Reading a Binder Interface on an Autophagy-Related Protein: Mutations and Their Predicted Effects

The target is an autophagy-related protein from Heterotrichida, a group of ciliates; the chain shown may be one domain of it. Autophagy is the process by which cells break down and recycle their own material.

Target sequence: MSKSEIKEFKEKTPIEERKAKAAQMLQDNTDKFPIVLLRSKTCKYSLPAHKFIIDGNMTVGGFICAVRKYLWLKPTEGLYLYLQDTLPMLNVKLSDLYRTYSDPDGFLYMVYTNQEDKGF

The binder is a small protein of 66 residues.

Starting binder sequence: MLPERVKKAIEEYRKGEIKLSELAFALSDDDDDVYLLIDSKGKIFLVVDDDGKFIIVGELKPKKKR

Co-folded model of the target and the binder:
């Protein structure tokens, strides 16, 4: 479950430290939004970092495309970004997701996986 | 703020001793001062936060596995 990964991440750092980092990232980057993208426990891909600062005009689809390119994924290899255990629509802007779903600590939390249906 | 391990790796990259891809692998998921910037064109940059100063180290370009 994506909530499990997010809970484990949040337990590593007190909320005041997470708030301070998100605020710093927002202050230093106009029109960009801080996102924590965590690896699903079952995902076989990994990224070199989990904190992102991303242009708010980028869509979910654009974000997926950038990650797929970095990972060298073949067209038959899946990559799915979950927000609150659902797949957001590809044409939604990240700024809109951030405004609606950002965590009280100032990060938008998402989970990535190579499997389309986590089901459980 | 940056750990000495990270400062040394950046220095080696700037001297040409390691490639940007090798620098990225030397970094840790748990480093609070390291993150990825994605610009409006979908390019991904490795960024370090050195005591409140954002330093763009370089662009992470996709590479074929070797």
């Amino acid at each position: 479950m994506s909530k499990s990964e997010i809970k484990e991440f949040k337990e590593k750092t007190p909320i005041e430290e997470r708030k301070a980092k998100a605020a710093q990232m927002l202050q230093d980057n106009t029109d960009k939004f801080p996102i924590v993208l965590l690896r699903s426990k079952t995902c076989k891909y990994s990224l070199p970092a989990h904190k992102f600062i991303i242009d708010g005009n980028m869509t979910v689809g654009g974000f997926i495309c950038a990650v797929r390119k970095y990972l060298w994924l073949k067209p038959t290899e899946g990559l799915y970004l979950y927000l609150q255990d659902t797949l957001p629509m590809l044409n939604v802007k990240l700024s809109d997701l951030y405004r609606t779903y950002s965590d009280p600590d100032g990060f938008l939390y998402m989970v990535y996986t190579n499997q389309e249906d986590k089901g459980f | 703020m940056l750990p000495e391990r990270v400062k040394k790796a950046i220095e080696e990259y700037r001297k040409g001793e390691i490639k940007l891809s090798e620098l990225a692998f030397a970094l840790s998921d748990d480093d609070d001062d390291v993150y990825l910037l994605i610009d409006s064109k979908g390019k991904i940059f490795l960024v370090v936060d050195d005591d409140g100063k954002f330093i763009i180290v370089g662009e992470l370009k996709p590479k074929k596995k070797r």

The site combines a target strand running through K51, F52, I53, I54 and D55 with nearby helix and loop residues. Some of it is greasy (M25, P48, F52, I53, F63, A66), and some is charged (K21, K51). In the starting binder, strand 1 lies along the target strand: L36 and I38 pair with it through backbone H-bonds, while their side chains rest on greasy target residues. Binder acids D32, D33 and D49 face target lysines.

Everything said here about structure and binding is a plausible estimate computed by a structure prediction model; none of it has been measured.

Each step below tests mutations on the current lead, the best design so far. The starting binder is the first lead.

1. Could you advise whether L37→Y, I44→E and P62→S together weaken or strengthen the binder's predicted grip on the target?
Result: They weaken it greatly, by prediction, and the lead stays. In the lead, L37 (strand 1) lies on target K32 and I53, I44 (strand 2) on A66, and P62 (a loop) on W72. The variant's placement is too uncertain for its new contacts to be read. One likely problem is E44, which brings a charge to a greasy contact, but the three mutations are not separated.

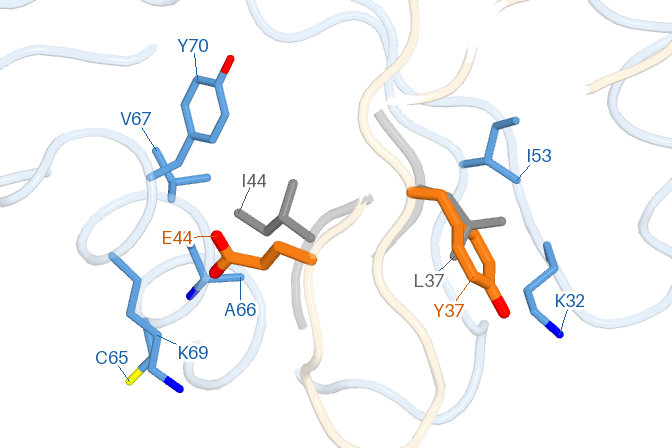
Close-up of I44→E and L37→Y near target residues K32, I53, A66 and Y70, with the old side chains in gray, the new ones in orange and the target's residues in blue. Throughout, dashed lines are the polar contacts of just the one model drawn; the text counts only contacts that most of the models share.

2. How does the variant with S21→N, F25→W and F45→Y bind, compared with the current lead?
Result: It is predicted to bind more tightly, and all three mutations carry forward. None of the original side chains has a steady target contact. In helix 2, N21 now H-bonds to target Y70, and W25 lies against S46, L47 and P48. Y45, in strand 2, still touches nothing steadily. The gain probably comes from the new polar link and the broad aromatic surface, though their shares are unknown.

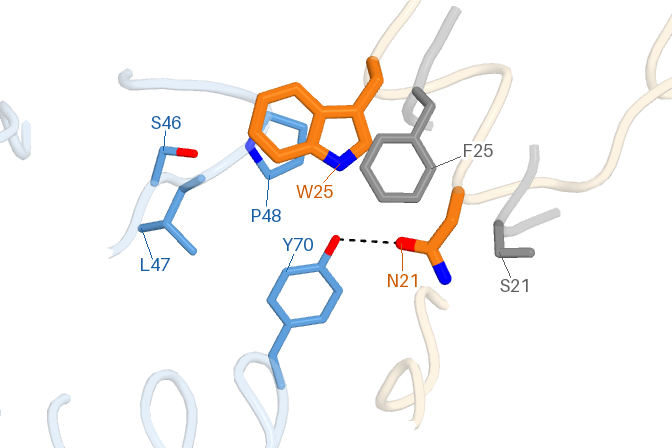
Close-up of F25→W and S21→N, with target residues S46, L47, P48 and Y70.

3. Can the variant with V34→E, I38→V and K65→N out-bind the current lead?
Result: No, the prediction is roughly a tie, and the lead stays. All but K65, in a loop, are strand 1 positions. E34 rests on target A49, where V34 only grazes K51. V38 keeps F52, I54, M58 and its backbone pairing, but gives up F63 and A66. N65, like K65, has no steady contact. Elsewhere, D49 loses its H-bond to Q24 and F54 its contact with N29. Valine is smaller than isoleucine but still greasy, which may be why little changes.

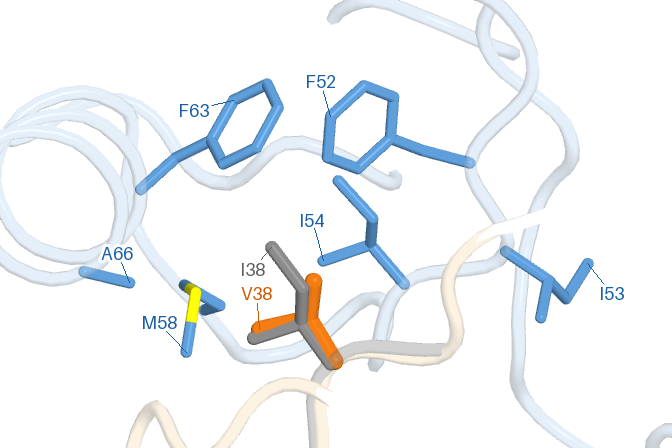
Close-up of I38→V, with target residues F52, I53, I54, M58, F63 and A66.

4. Does the variant with D39→A, L60→I and K65→M bind the target more tightly than the current lead does?
Result: No, it is predicted to bind far less tightly, and the lead stays. The contacts hardly account for this. I60, in a loop, still rests on target Y70 as L60 does. A39, at the end of strand 1, grazes M58 but no longer D55, and M65 touches nothing steadily. The one clear loss is N21's H-bond to Y70, which seems small beside so large a drop.

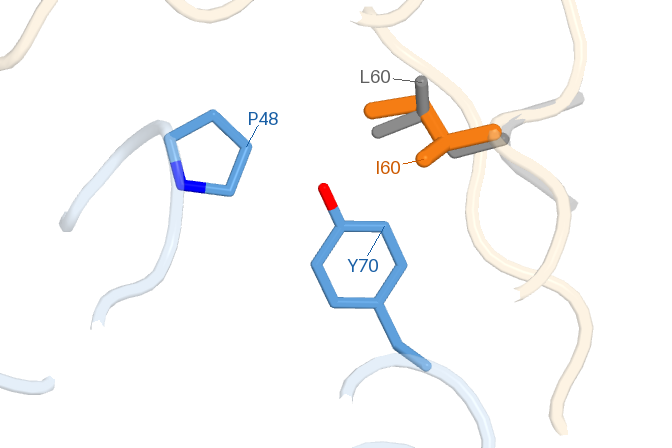
Close-up of L60→I, with target residues P48 and Y70.

5. Is the predicted grip weakened or strengthened by N21→K, Y35→F and P62→V?
Result: It is weakened, and the lead stays. K21 trades the H-bond to target Y70 for contact with W72. F35, in strand 1, keeps all of Y35's neighbours: M25, K51 and I53. V62 stays on K69 but leaves W72, and K64 leaves W72 too. F54 also loses N29. The lost H-bond at Y70 may contribute, but no single mutation can be blamed.

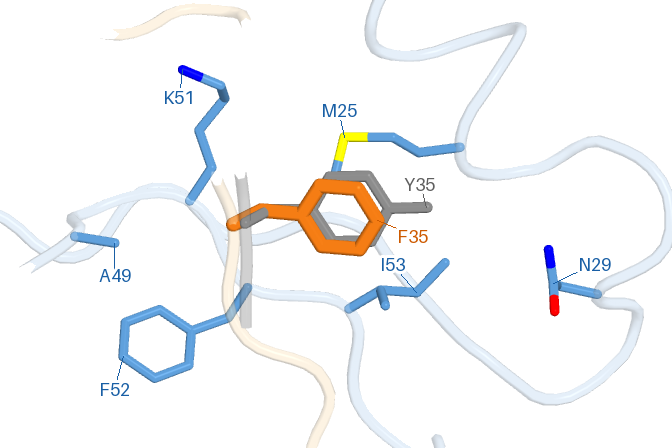
Close-up of Y35→F, with target residues M25, N29, A49, K51, F52 and I53.

6. How does the variant with D33→P and L36→Q bind, compared with the current lead?
Result: It is predicted to bind more weakly, and the lead stays. Q36 touches the same target residues as L36, A49 and F52, and keeps the backbone pairing with K51 and I53. P33, in the loop before strand 1, drops a faint contact with K21. Further off, N21 loses Y70, D32 its salt bridge with K51, and D49 its H-bond to Q24, while D30 gains an H-bond to H50 and S40 reaches D55. A polar glutamine probably suits this greasy spot less well than leucine.

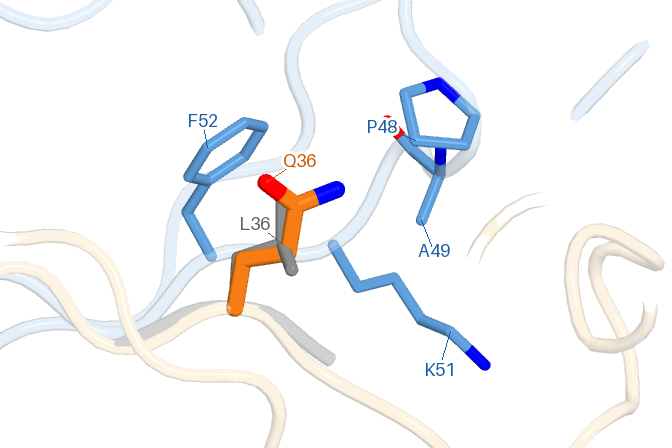
Close-up of L36→Q, with target residues P48, A49, K51 and F52.

7. Can the variant with E12→M, D49→E and I56→P out-bind the current lead?
Result: No, it is predicted to come out about level, and the lead stays. Residues 12 (helix 1) and 56 (strand 3) lack steady target contacts before and after. E49, in strand 2, keeps the salt bridge with target K21 but loses the H-bond to Q24. Elsewhere, D31 meets H50, and F54 swaps N29 for I53. Aspartate and glutamate carry the same charge, which probably explains why the swap is tolerated.

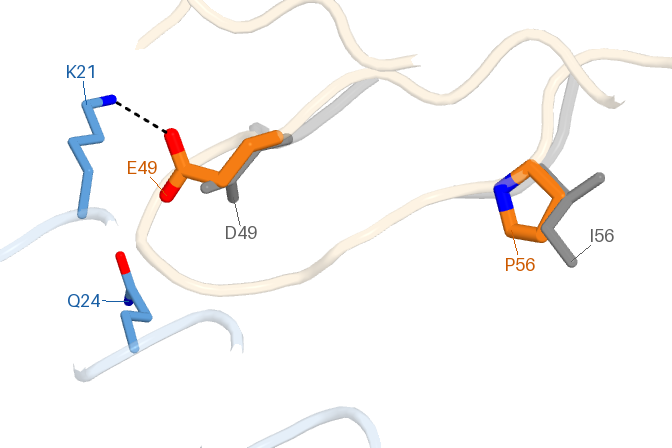
Close-up of D49→E and I56→P, with target residues K21 and Q24.

8. Does the variant with Y35→K, L36→A and G52→Y bind the target more tightly than the current lead does?
Result: No, far less tightly, according to the prediction, and the lead stays. K35 sits near target K21, a like charge, and loses K51 and I53 while keeping M25. A36 holds its backbone pairing and F52 but gives up A49. Y52, in a loop, only grazes Q24, and F54 gains I53. Repulsion between the two lysines is a likely part of the problem, alongside the smaller side chain at 36.

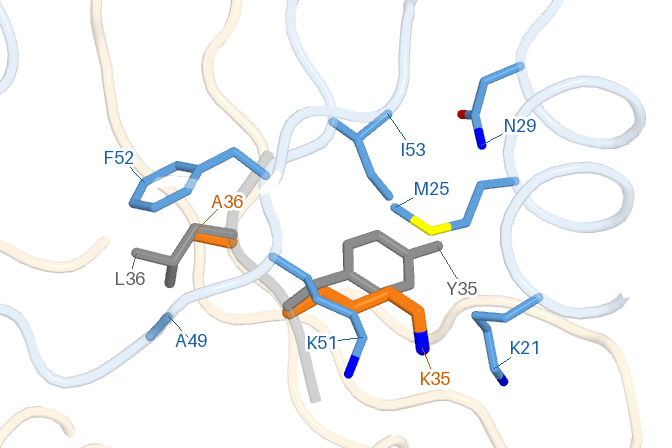
Close-up of Y35→K and L36→A, with target residues K21, M25, N29, A49, K51, F52 and I53.

9. Do D33→N and I38→A weaken or strengthen the binder's predicted grip?
Result: They weaken it, and the lead stays. A38 keeps the backbone pairing with target I53 and D55 and still meets M58 and F63, but F52, I54 and A66 lose their partner. N33 drops the faint contact with K21. Alanine is probably too small to cover this greasy patch, though D33→N may also contribute.

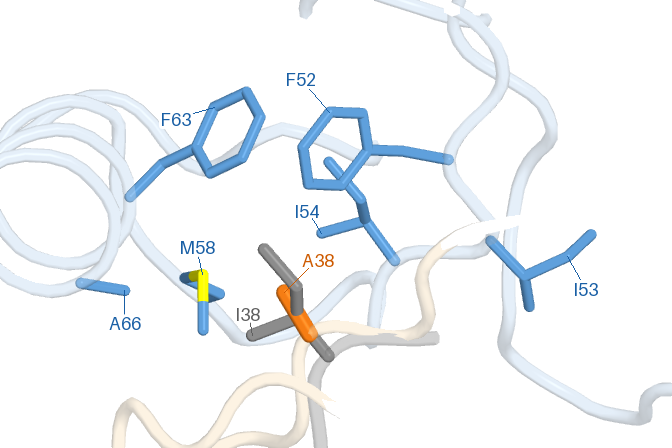
Close-up of I38→A, with target residues F52, I53, I54, M58, F63 and A66.

10. How does the variant with D39→T and L60→F bind, compared with the current lead?
Result: It is predicted to bind about equally well, and the lead stays. F60 rests on target Y70 as L60 does, and T39 grazes D55 and M58 just as D39 does. Y35 gains contact and an H-bond with K21, and S40 reaches D55, while F54 loses N29 and K64 loses W72. Leucine and phenylalanine both offer Y70 a greasy surface, which may explain the tie. So does isoleucine, however, so this sheds no light on step 4.

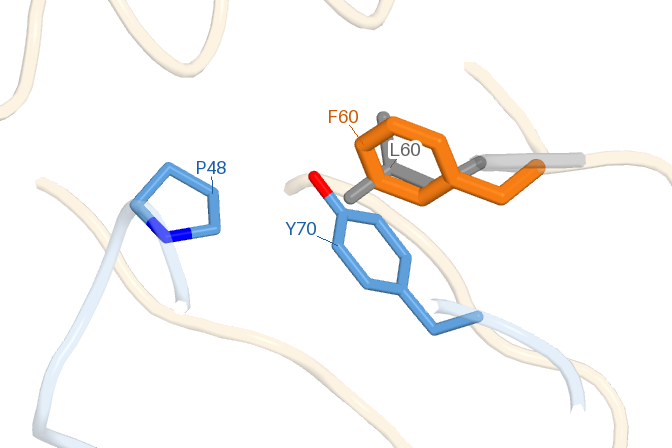
Close-up of L60→F, with target residues P48 and Y70.

11. Can the variant with A24→F and L37→I out-bind the current lead?
Result: No, it is predicted to fall short, and the lead stays. Both new side chains keep the old contacts: F24, in helix 2, with target P48, and I37 with K32 and I53. The losses lie elsewhere: N21 no longer H-bonds to Y70, S28 leaves P48 and F54 leaves N29, against a gain of S40 on D55. The larger F24 may disturb its helix neighbours N21 and S28, but this is only a possibility.

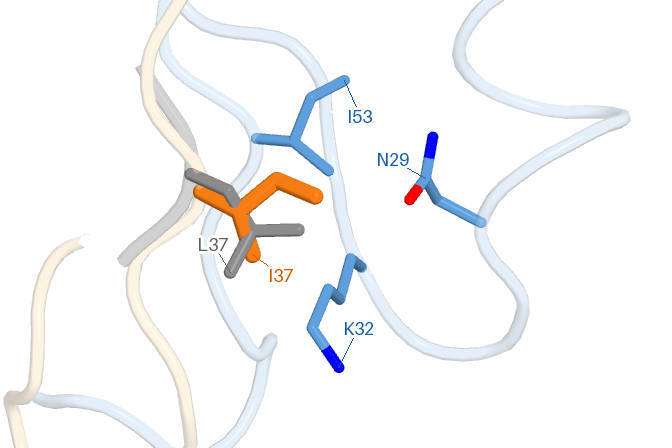
Close-up of L37→I, with target residues N29, K32 and I53.

12. Does the variant with S28→W and D33→M bind the target more tightly than the current lead does?
Result: No, it is predicted to bind less tightly, and the lead stays. W28, in helix 2, touches more than S28 does, adding target A49 and H50 to P48. N21 also packs against Y70, the backbone of D31 H-bonds to K51, and Y35 H-bonds to N29. Against this, D49 loses Q24, F54 loses N29, and M33 no longer grazes K21. Losing a negative charge near K21 may matter, but the contacts do not settle it. More contact does not guarantee a better prediction.

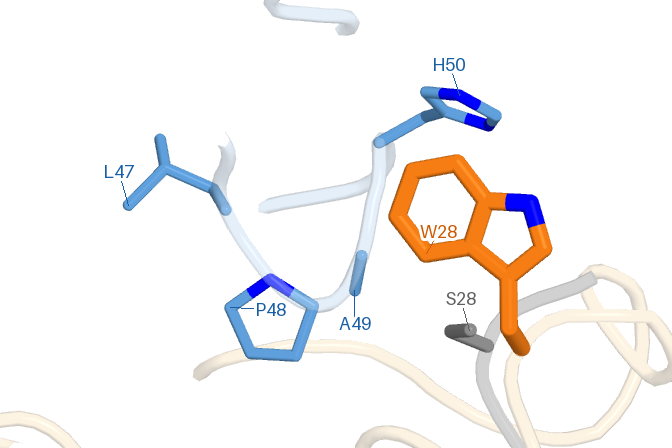
Close-up of S28→W, with target residues L47, P48, A49 and H50.

13. Is the predicted grip weakened or strengthened by A26→G, I38→V and K63→I?
Result: It is strengthened, and all three mutations carry forward. I63, in a loop, rests on target Y70 and L71 and pairs with Y70 through the backbone, where K63 only grazes Y70 and W72. N21 now packs against Y70, and W25 H-bonds to it. V38 again gives up F63 and A66, and residue 26, in helix 2, touches nothing steadily either way. Greasy I63 probably suits Y70 and L71 better than a charged lysine, though the mutations are not separated.

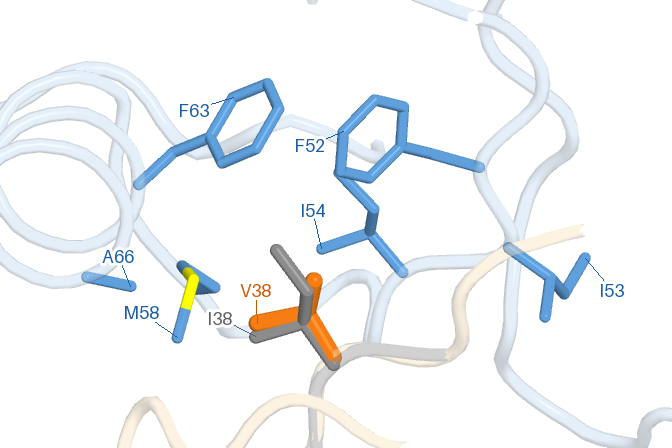
Close-up of I38→V, with target residues F52, I53, I54, M58, F63 and A66.

14. How does the variant with Y35→W and K65→N bind, compared with the current lead?
Result: It is predicted to bind more tightly, and both mutations carry forward. W35 keeps target M25, K51 and I53 and adds K21, P34, F52 and F107. Nearby, L36 reaches P48, V38 reaches F63 and F54 reaches Q24, while a backbone H-bond from D32 to K21 and D49's H-bond to Q24 are lost. N65 has no steady contact, so the larger aromatic surface of W35 is the likelier source of the gain.

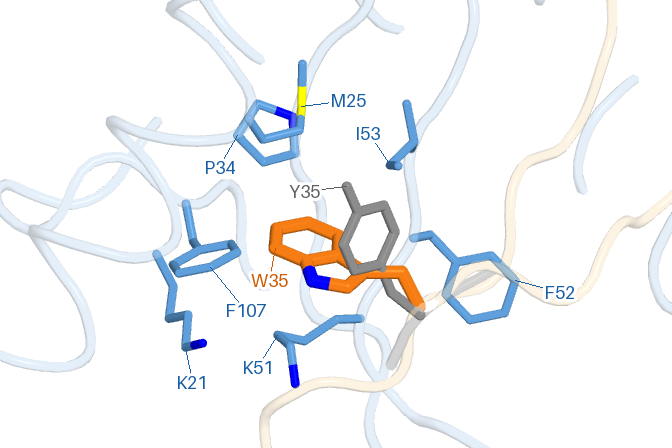
Close-up of Y35→W, with target residues K21, M25, P34, K51, F52, I53 and F107.

15. Can the variant with D32→Y and V38→W out-bind the current lead?
Result: No, it is predicted to fall far short, and the lead stays. Y32, in the loop before strand 1, spreads over target T13, E17, R18, K21 and K51, but the backbone H-bond to K51 goes. W38 meets F52, F63, A66 and V67 but loses I54. W35 also leaves K21, and L60 leaves Y70. Tryptophan is probably too bulky for position 38, though D32→Y may share the blame.

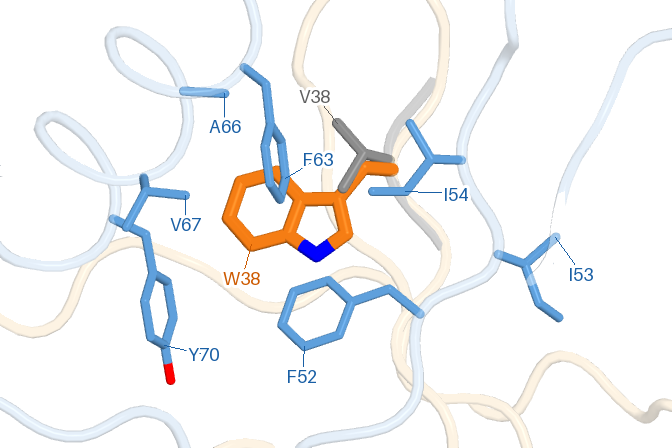
Close-up of V38→W, with target residues F52, I53, I54, F63, A66, V67 and Y70.

16. Does the variant with N21→L, L36→I and L37→Y bind the target more tightly than the current lead does?
Result: No, it is predicted to bind less tightly, and the lead stays. I36 and Y37 keep the contacts of the leucines they replace. L21 only grazes target Y70, where N21 both packs and H-bonds, and W25 loses its own H-bond to Y70. Leucine's side chain cannot form H-bonds, which probably accounts for part of the drop.

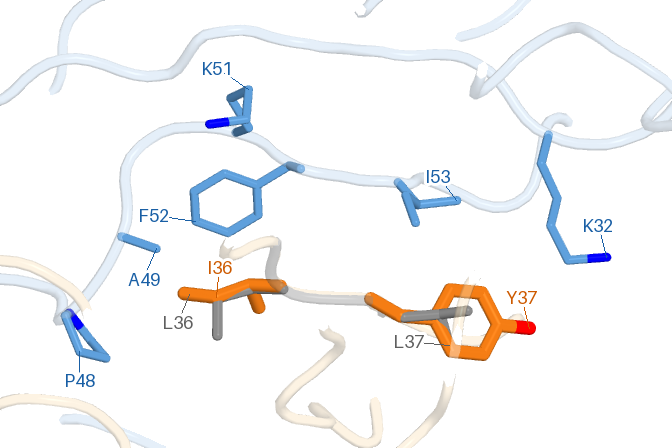
Close-up of L36→I and L37→Y, with target residues K32, P48, A49, K51, F52 and I53.

17. Do W35→D, L36→V and F54→I weaken or strengthen the binder's predicted grip?
Result: They weaken it greatly, and the lead stays. D35 forms salt bridges with target K21 and K51, but contact with M25, P34, F52, I53 and F107 is gone. V36 loses P48, and I54, in strand 3, keeps I53 but loses Q24 and M25. N21, D33 and V38 each lose a contact too, while D49 regains Q24. The new charge pairs probably cannot replace so much greasy contact.

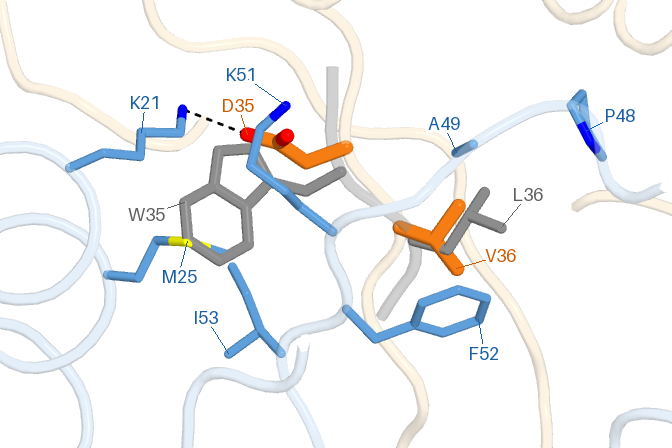
Close-up of W35→D and L36→V, with target residues K21, M25, P48, A49, K51, F52 and I53.

18. How does the variant with L36→N, G52→R and R66→M bind, compared with the current lead?
Result: It is predicted to bind far more weakly, and the lead stays. N36 gains an H-bond to the backbone of target A49 and keeps F52, but no longer packs against P48 or A49. R52 rests on Q24. M66, near the chain's end, loses everything R66 holds: H-bonds to the backbone of L71 and W72, packing on L71 and a salt bridge with E77. Methionine has no charge to offer E77, a likely part of the loss.

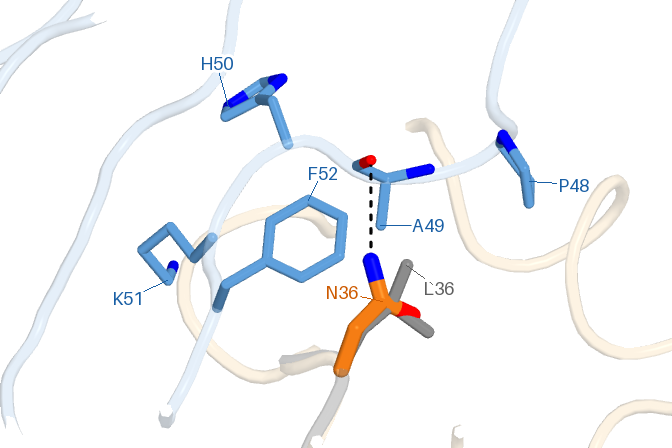
Close-up of L36→N, with target residues P48, A49, H50, K51 and F52.

The best design overall is the lead set at step 14, predicted to bind far better than the starting binder. It carries S21→N, F25→W, A26→G, Y35→W, I38→V, F45→Y, K63→I and K65→N.

Final binder sequence: MLPERVKKAIEEYRKGEIKLNELAWGLSDDDDDVWLLVDSKGKIYLVVDDDGKFIIVGELKPIKNR

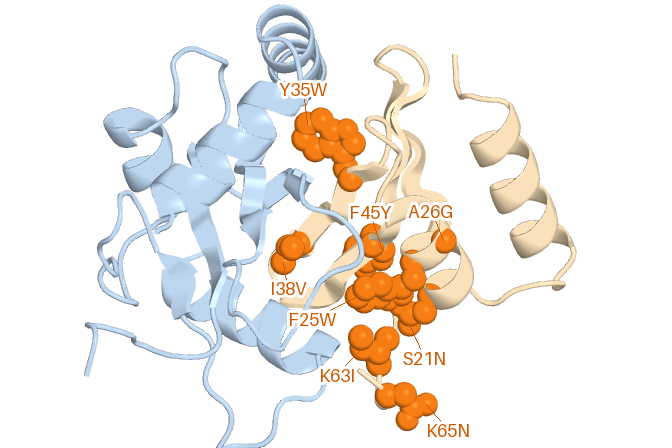
The whole final complex, with the target in pale blue, the binder in pale orange and the side chains that differ from the start as orange spheres.

What does this target want from a binder? The predictions favor a strand laid along target K51 to D55, with greasy side chains facing outward from it. Position 35 favors a large aromatic: tryptophan does best, while the variants with lysine or aspartate there fall far behind. Position 36 favors leucine, since every variant that replaces it scores worse, though always alongside other mutations. Position 38 favors a mid-sized greasy residue: isoleucine and valine both serve, while alanine looks too small and tryptophan too large. At position 37, neither tyrosine nor isoleucine brings a gain.

Around target Y70, the predictions favor asparagine at 21, tryptophan at 25 and isoleucine at 63. Lysine and leucine at 21 both appear in weaker variants. Acids suit the lysines: D49 faces K21, and glutamate can stand in for it. D33 is best kept, as proline, asparagine and methionine all appear in weaker variants. R66 seems worth keeping for E77, though its one test is shared with other mutations.

What to avoid is a positive charge near K21, polar or shortened side chains at 36, and added bulk valued only for the contacts it makes. Position 60 stays unresolved, because the contacts do not explain its results.